# Mutating a minibinder against an Actinomycetota cupin domain-containing protein

The site on this cupin domain-containing protein from Actinomycetota mixes aromatic and aliphatic side chains with polar groups and exposed backbone. A binder, here a 78-residue miniprotein, must cover the apolar surface without stranding hydrogen-bonding groups. All structures and changes in binding are computed, and none is measured.

Target sequence: MGVSVKKNYFNGLRGALEDIARDEFWPTTFISDPSAPPDVHWHACDVHGYVISGNSTILDGETGQWLSLSAGDKLIIPAGALHIEGESESTVVYVVATRDQLPFKEVFRLLPADDPQRPR

Starting binder: GKEIIRQKNAIFPFIKEKGGWSAIEVNADVELEKLSEEKFLIRVKVFDKEGNSKEREKEASADESFSQVLNELLEEAL

The predicted pose of the binder on its target:
Amino acid sequence: MGVSVKKNYFNGLRGALEDIARDEFWPTTFISDPSAPPDVHWHACDVHGYVISGNSTILDGETGQWLSLSAGDKLIIPAGALHIEGESESTVVYVVATRDQLPFKEVFRLLPADDPQRPR
Amino acid sequence: GKEIIRQKNAIFPFIKEKGGWSAIEVNADVELEKLSEEKFLIRVKVFDKEGNSKEREKEASADESFSQVLNELLEEAL
């Protein structure tokens, strides 16, 4: 149930959108400028990330391993999976996909590791 | 509390079609500010190729779809 990365999984924006449609997920663009990493957290729903440009890292909070991401890689964050987005040196462009459209209150919600409702 | 996101050279809007999605790239700044647990302020600034810009903003309820409101604002500013 931890995060995972599929390397060189898709080609460009069209490839990402084709995969999102195949999964029956909903796309949203997310651009991450360099910033301090957040605290370890999880999301209440499955989140898929498609790196369109740039390089980033993510810490798998279940194993303690850092994973690398670059353009063409797909990040899979199952609901409840603990993770930390690593600091990048430059801007990273993602297409983030979720099964349903997210309301404003949920789109950037980071749930804490000690939340008793985290699925185990 | 105030939460700011920045989205430049964004891949918007996403347009749902039969069997998939399409998109256009726009040159835009997008800012999101949480006004309360129930309301958010979203502001877009879209640039044309000459560097001119248009701004649009909306106070959205916390329950509205982020992507739908964002797409509507971007289309209004194009």
């Amino acid at each position: 149930m931890g995060v995972s990365v599929k390397k060189n999984y898709f080609n460009g924006l069209r490839g990402a959108l084709e995969d999102i449609a195949r999964d029956e997920f909903w796309p949203t663009t997310f651009i991450s400028d360099p910033s301090a990493p957040p605290d370890v957290h999880w999301h209440a729903c499955d989140v898929h990330g498609y790196v369109i440009s740039g390089n980033s890292t993510i810490l798998d909070g279940e194993t303690g391993q850092w994973l690398s991401l670059s353009a063409g890689d797909k990040l899979i964050i199952p609901a409840g999976a603990l993770h930390i987005e690593g600091e990048s040196e430059s801007t990273v462009v993602y297409v983030v996909a979720t099964r349903d459209q997210l309301p404003f209150k949920e789109v950037f919600r980071l749930l804490p590791a000690d939340d008793p409702q985290r699925p185990r | 509390g105030k939460e700011i996101i920045r989205q430049k050279n964004a891949i918007f809007p996403f347009i749902k079609e039969k069997g998939g999605w399409s998109a256009i790239e726009v040159n835009a700044d997008v800012e999101l500010e949480k006004l309360s647990e129930e309301k958010f302020l979203i502001r877009v600034k879209v640039f044309d190729k000459e560097g001119n810009s248009k701004e649009r903003e909306k106070e959205a309820s916390a329950d509205e779809s982020f992507s739908q409101v964002l797409n509507e604002l971007l289309e209004e500013a194009l």

Mutated positions belong to the binder, and the residues they contact belong to the target. Each trial starts from, and is compared with, the running best.

## Trial 1: Q68->E

Q68, in the binder's helix, grazes target Q101. With glutamate there, predicted binding is essentially unchanged. E68 lies against Q101 and hydrogen-bonds to it, but an exposed bond may gain little over bonds to water. The starting design stays.

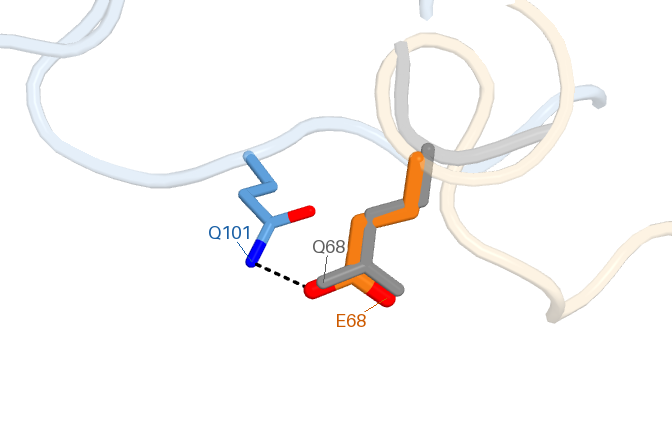
Q68->E beside target Q101, with the old side chain gray, the new one orange and target residues blue. The close-ups each come from a single predicted structure, whose polar contacts are dashed; the discussion ignores those that don't recur across predictions.

## Trial 2: W21->M

W21, on strand 3, covers target L17, A21, W26 and P27. Predicted binding is weaker with methionine, so tryptophan stays. M21 keeps A21 and P27 and reaches I20, but leaves L17 and W26, while binder F12 and F14 also lose contacts. A thin, flexible chain probably cannot replace a broad ring on this apolar patch.

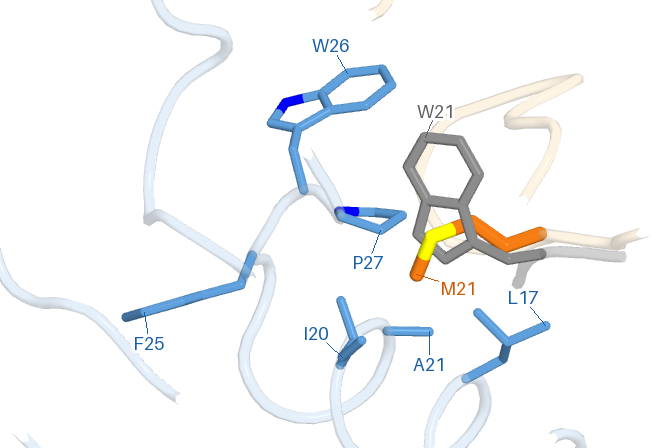
W21->M with target L17, I20, A21, W26 and P27.

## Trial 3: I5->M, I11->N, Q68->E, L70->K

I5, on strand 1, rests against target F108. Loop residue I11 brushes T29, Q68 grazes Q101, and helix residue L70 has no lasting contact. Together the mutations make predicted binding stronger, and this variant becomes the running best.

M5 spans F30, V107 and F108, and K70 hydrogen-bonds to the T29 backbone. E68 lies against W26 and Q101, while N11 only skims T29 and I31. Binder K34 and F40 now reach F108, although F66 leaves it. Wider apolar coverage and the new backbone bond are plausible causes, but no single mutation can be credited, and Q68->E alone was neutral.

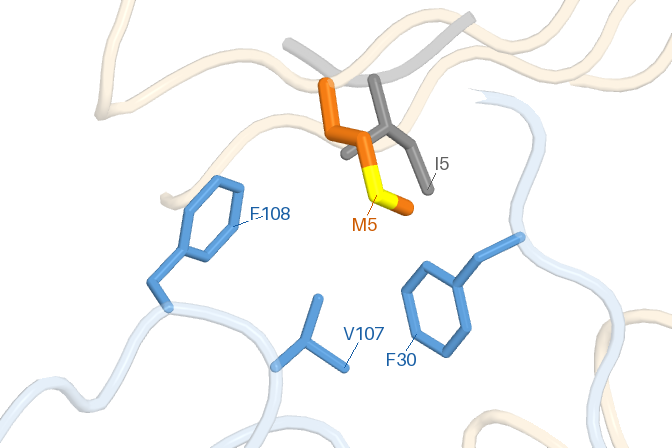
I5->M with target F30, V107 and F108.

## Trial 4: I4->K

I4, on strand 1, makes only glancing contact with target F108. Lysine gives weaker predicted binding and is dropped. K4 has no persistent target contact, and binder F66 loses its side-chain contacts with T28, F30 and L102. The effect may be indirect, with the β-branched isoleucine helping to hold the strand in shape.

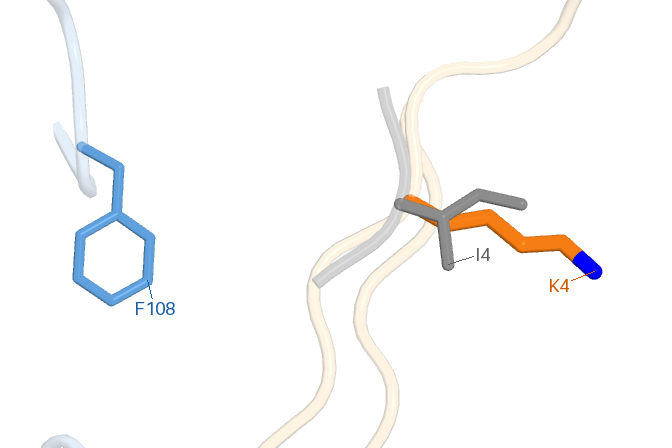
I4->K near target F108.

## Trial 5: F40->L

F40, on strand 4, sits against target F104, K105 and F108. Predicted binding is much weaker with leucine, and F40 is retained. L40 reaches only F104, and binder L32 loses V107. Apolar character alone seems insufficient here, since the ring's size and shape probably let it bridge the target's phenylalanines.

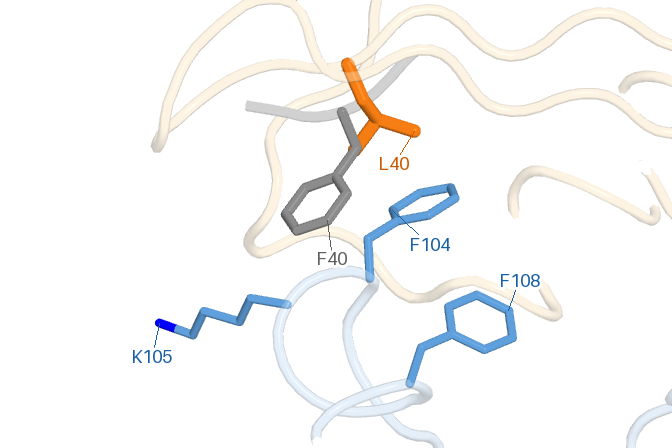
F40->L with target F104, K105 and F108.

## Trial 6: S67->H

Helix residue S67 hydrogen-bonds to target T28 and to the L102 backbone. The histidine variant has weaker predicted binding and is set aside. H67 touches W26, T28, Q101 and L102 and still bonds to the L102 backbone, but the T28 bond disappears, and binder F66 leaves T28 and F30. The ring likely crowds a space that suits a small hydroxyl.

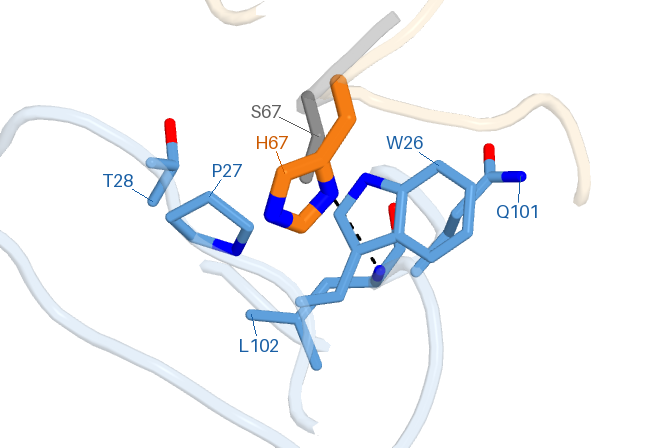
S67->H with target W26, T28, Q101 and L102.

## Trial 7: G20->W, A62->D, S65->L, F66->L

G20, on strand 3, brushes target A21. Loop residue A62 makes backbone hydrogen bonds with F104 and K105, and nearby S65 bonds to Q101. Helix residue F66 nestles among T28, F30, L102, F104 and V107. The combination is predicted to bind much more weakly and is discarded.

W20 still only brushes A21, D62 loses the F104 backbone bond, and L65 trades its hydrogen bond for contact with Q101 and P103. L66 keeps a backbone bond to L102, but its side chain reaches only F104 and V107. Poorer filling and lost hydrogen bonds may both contribute.

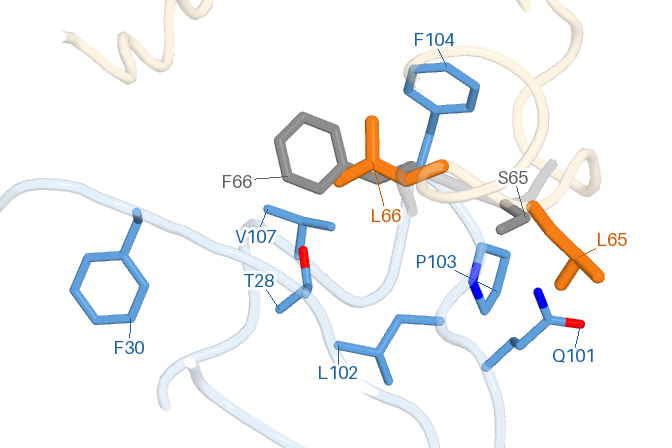
F66->L and S65->L with target T28, F30, Q101, L102, P103, F104 and V107.

## Trial 8: F40->Y

This mutation adds a hydroxyl to the ring that contacts target F104, K105 and F108. Predicted binding is weaker, so phenylalanine remains. Y40 keeps F104 and K105 but loses F108, as leucine did. The hydroxyl may be awkward to fit in these apolar surroundings, although tyrosine costs less than leucine.

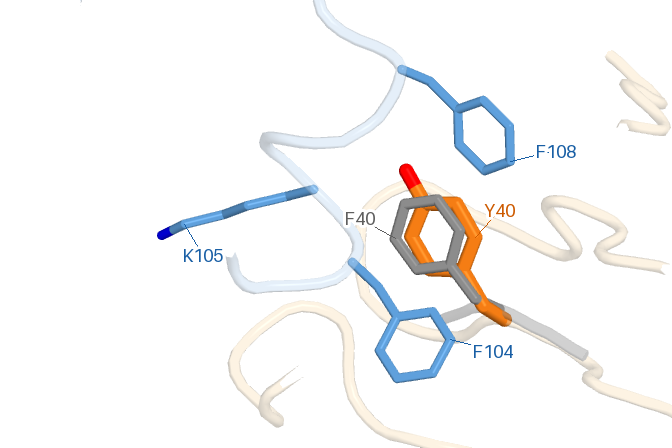
F40->Y with target F104, K105 and F108.

## Trial 9: N9->G

N9 lies in the loop after strand 1, with no lasting target contact. Glycine makes predicted binding stronger and is carried forward in the new running best. G9 only skims target I31, while binder N11 settles against T29. These small contact changes hardly explain the gain, but glycine may allow a less strained turn.

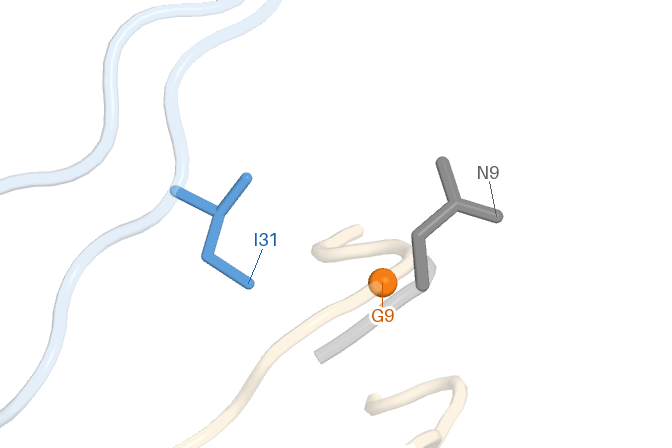
N9->G near target I31.

## Trial 10: I4->E

Glutamate replaces the isoleucine at the edge of target F108. Predicted binding becomes much weaker, and I4 stays. E4 makes no sustained contact, and binder E3, F14 and L32 lose F108, T29 and V107, respectively. Since both charges fare poorly here, the likely cause is loss of isoleucine's apolar support for the strand.

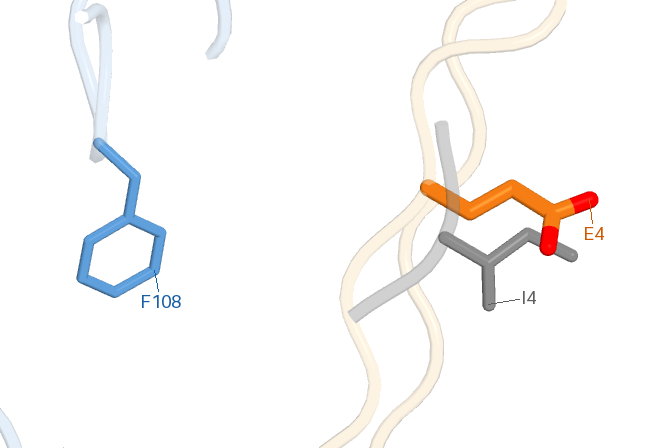
I4->E near target F108.

## Trial 11: E3->Q, F14->W, W21->R, S65->H

E3, on strand 1, lies against target F108. F14, on strand 2, covers L13, L17, P27, T28, T29 and V95. W21 adjoins it on L17, A21, W26 and P27, and S65 bonds to Q101. The variant has much weaker predicted binding and is not kept.

Q3, W14 and R21 all lack stable target contacts, H65 touches Q101 without the hydrogen bond, and binder F12 loses its backbone bond to T29. This side of the interface appears to come away, perhaps through added bulk at 14 and charge at 21, though their effects cannot be separated.

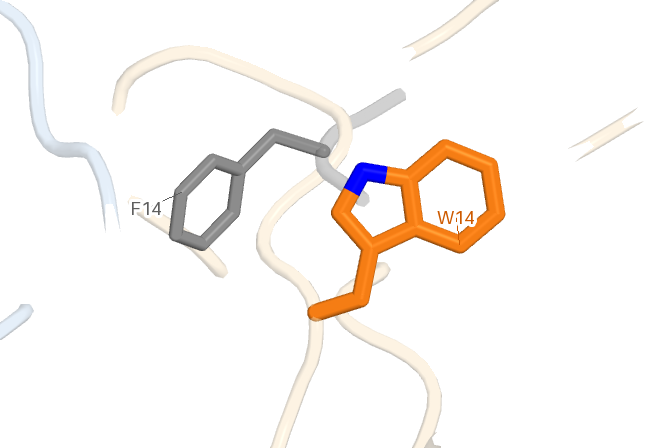
F14->W, with the old binder laid onto the new pose and no target residue close enough to draw.

## Trial 12: K34->F

K34, on strand 3, leans on target F108. With phenylalanine, predicted binding is much weaker, so lysine is retained. F34 finds no steady partner, binder E3 loses F108, and M5 loses F30 and V107. Lysine's flexible hydrocarbon stem may fit beside F108 in a way that a rigid ring cannot.

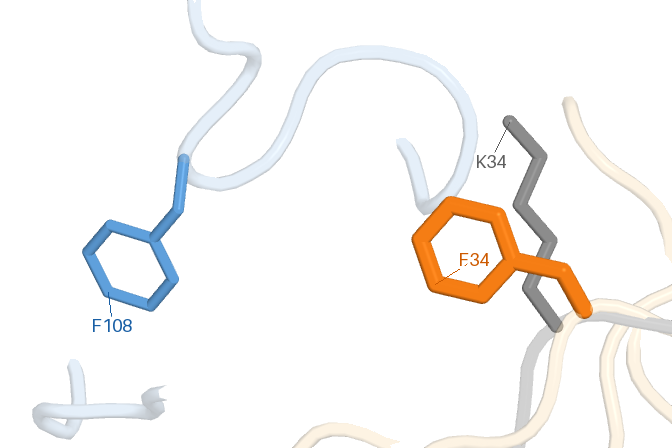
K34->F near target F108.

## Trial 13: F14->Y, F40->Y, E64->Q, E68->V

F14 covers the target patch around L17 and P27, and F40 spans F104, K105 and F108. Loop residue E64 touches F104 and bonds to its backbone, while E68 rests against W26 and Q101. Much weaker predicted binding rules this set out. The complex cannot be modelled reliably, so its contacts are unknown. F40->Y was already unfavorable alone, and another hydroxyl facing apolar surface at 14 may add to the cost.

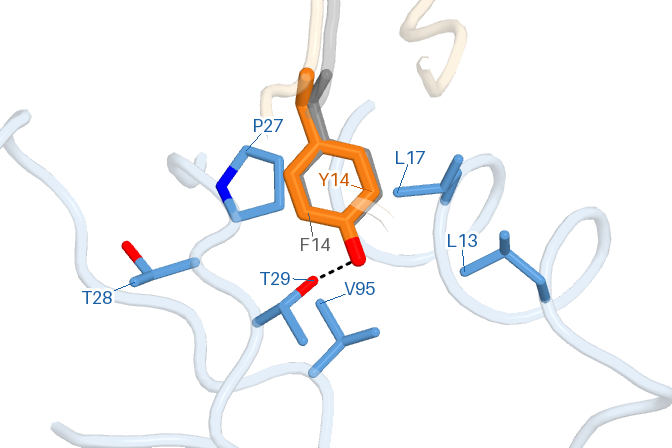
F14->Y with target L13, L17, P27, T28, T29 and V95.

## Trial 14: E3->Q, A10->S, L32->M, D63->T

E3 touches target F108, and loop residue A10 grazes I31. L32, on strand 3, meets F104, V107 and F108, and loop residue D63 forms a salt bridge with K105. Predicted binding is weaker, leaving the running best unchanged.

Q3 leaves F108, S10 stays peripheral, and M32 loses V107. T63 gives up the salt bridge and merely brushes P103. The missing charge pair and thinner apolar coverage probably share the cost.

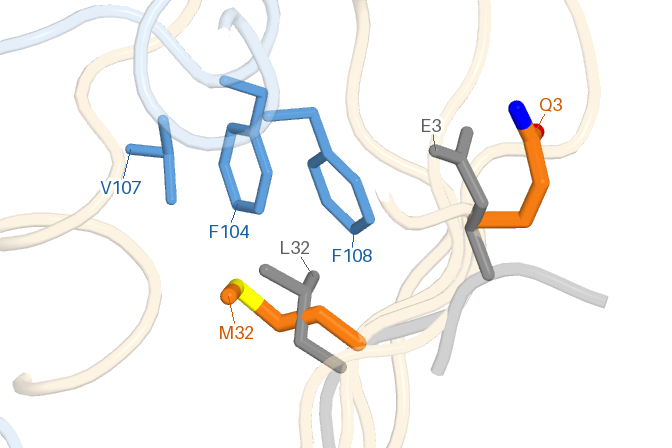
L32->M and E3->Q with target F104, V107 and F108.

## Trial 15: K16->I, I42->F, D63->I, S65->W

K16, on strand 2, lies along target W26, and I42, on strand 4, touches F104. D63 pairs with K105, and S65 bonds to Q101. Predicted binding is much weaker for this variant, which is dropped. Its placement is too uncertain to assign contacts. Isoleucine cannot form the salt bridge, and the larger rings may crowd the interface, but neither effect is isolated.

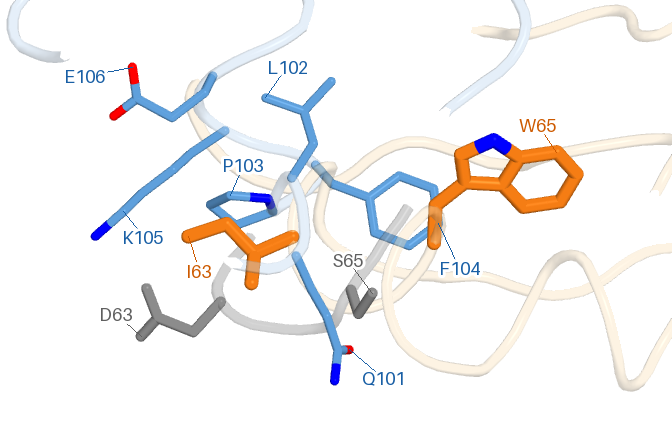
S65->W and D63->I, with the variant laid onto the earlier design's pose beside target Q101 through E106.

## Trial 16: E3->V, K8->Y, S65->M, F66->H

On strand 1, E3 contacts target F108 and K8 skims I31. S65 bonds to Q101, and F66 fills the space among T28, F30, L102, F104 and V107. These mutations make predicted binding much weaker and are not carried forward. No dependable arrangement of the complex emerges. A polar histidine in the largely apolar pocket and loss of serine's hydroxyl are possible causes.

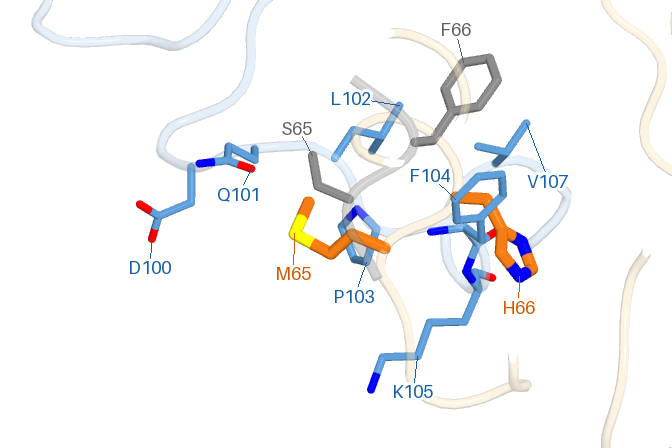
F66->H and S65->M, with the variant laid onto the earlier design's pose beside target Q101, L102, F104 and V107.

## The final design and what the target wants

The best design comes from trial 9 and carries I5->M, N9->G, I11->N, Q68->E and L70->K. Its predicted binding is much stronger than the starting design's, and its interface is modelled with confidence.

Final binder: GKEIMRQKGANFPFIKEKGGWSAIEVNADVELEKLSEEKFLIRVKVFDKEGNSKEREKEASADESFSEVKNELLEEAL

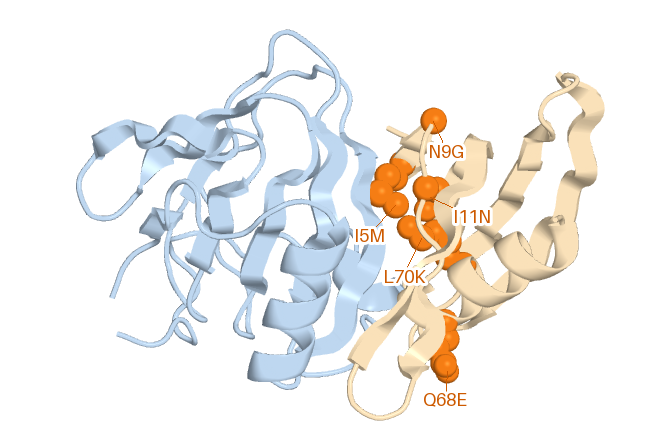
The final complex, with the target pale blue, the binder pale orange and side chains that differ from the start as orange spheres.

The predictions favor closely fitted apolar coverage of two target regions. Binder F14 and W21 cover the patch around L17, W26 and P27, while M5, L32, F40 and F66 gather around F104, V107 and F108. Single mutations support tryptophan at 21, phenylalanine at 40 and lysine at 34. Evidence for the other side chains comes only from combined changes.

Polar contacts frame this core. Binder Q7, F12 and K70 bond to the target's T29 backbone, A62 and E64 pair with the backbone around F104, and D63 meets K105. A small hydroxyl is favored at 67, and possibly at 65. At the periphery, the predictions favor isoleucine at 4 and glycine at 9, probably for the binder's own shape. They disfavor charge at 4, rings at 34 or 67, a smaller side chain at 21 or 40, and an added hydroxyl at 40.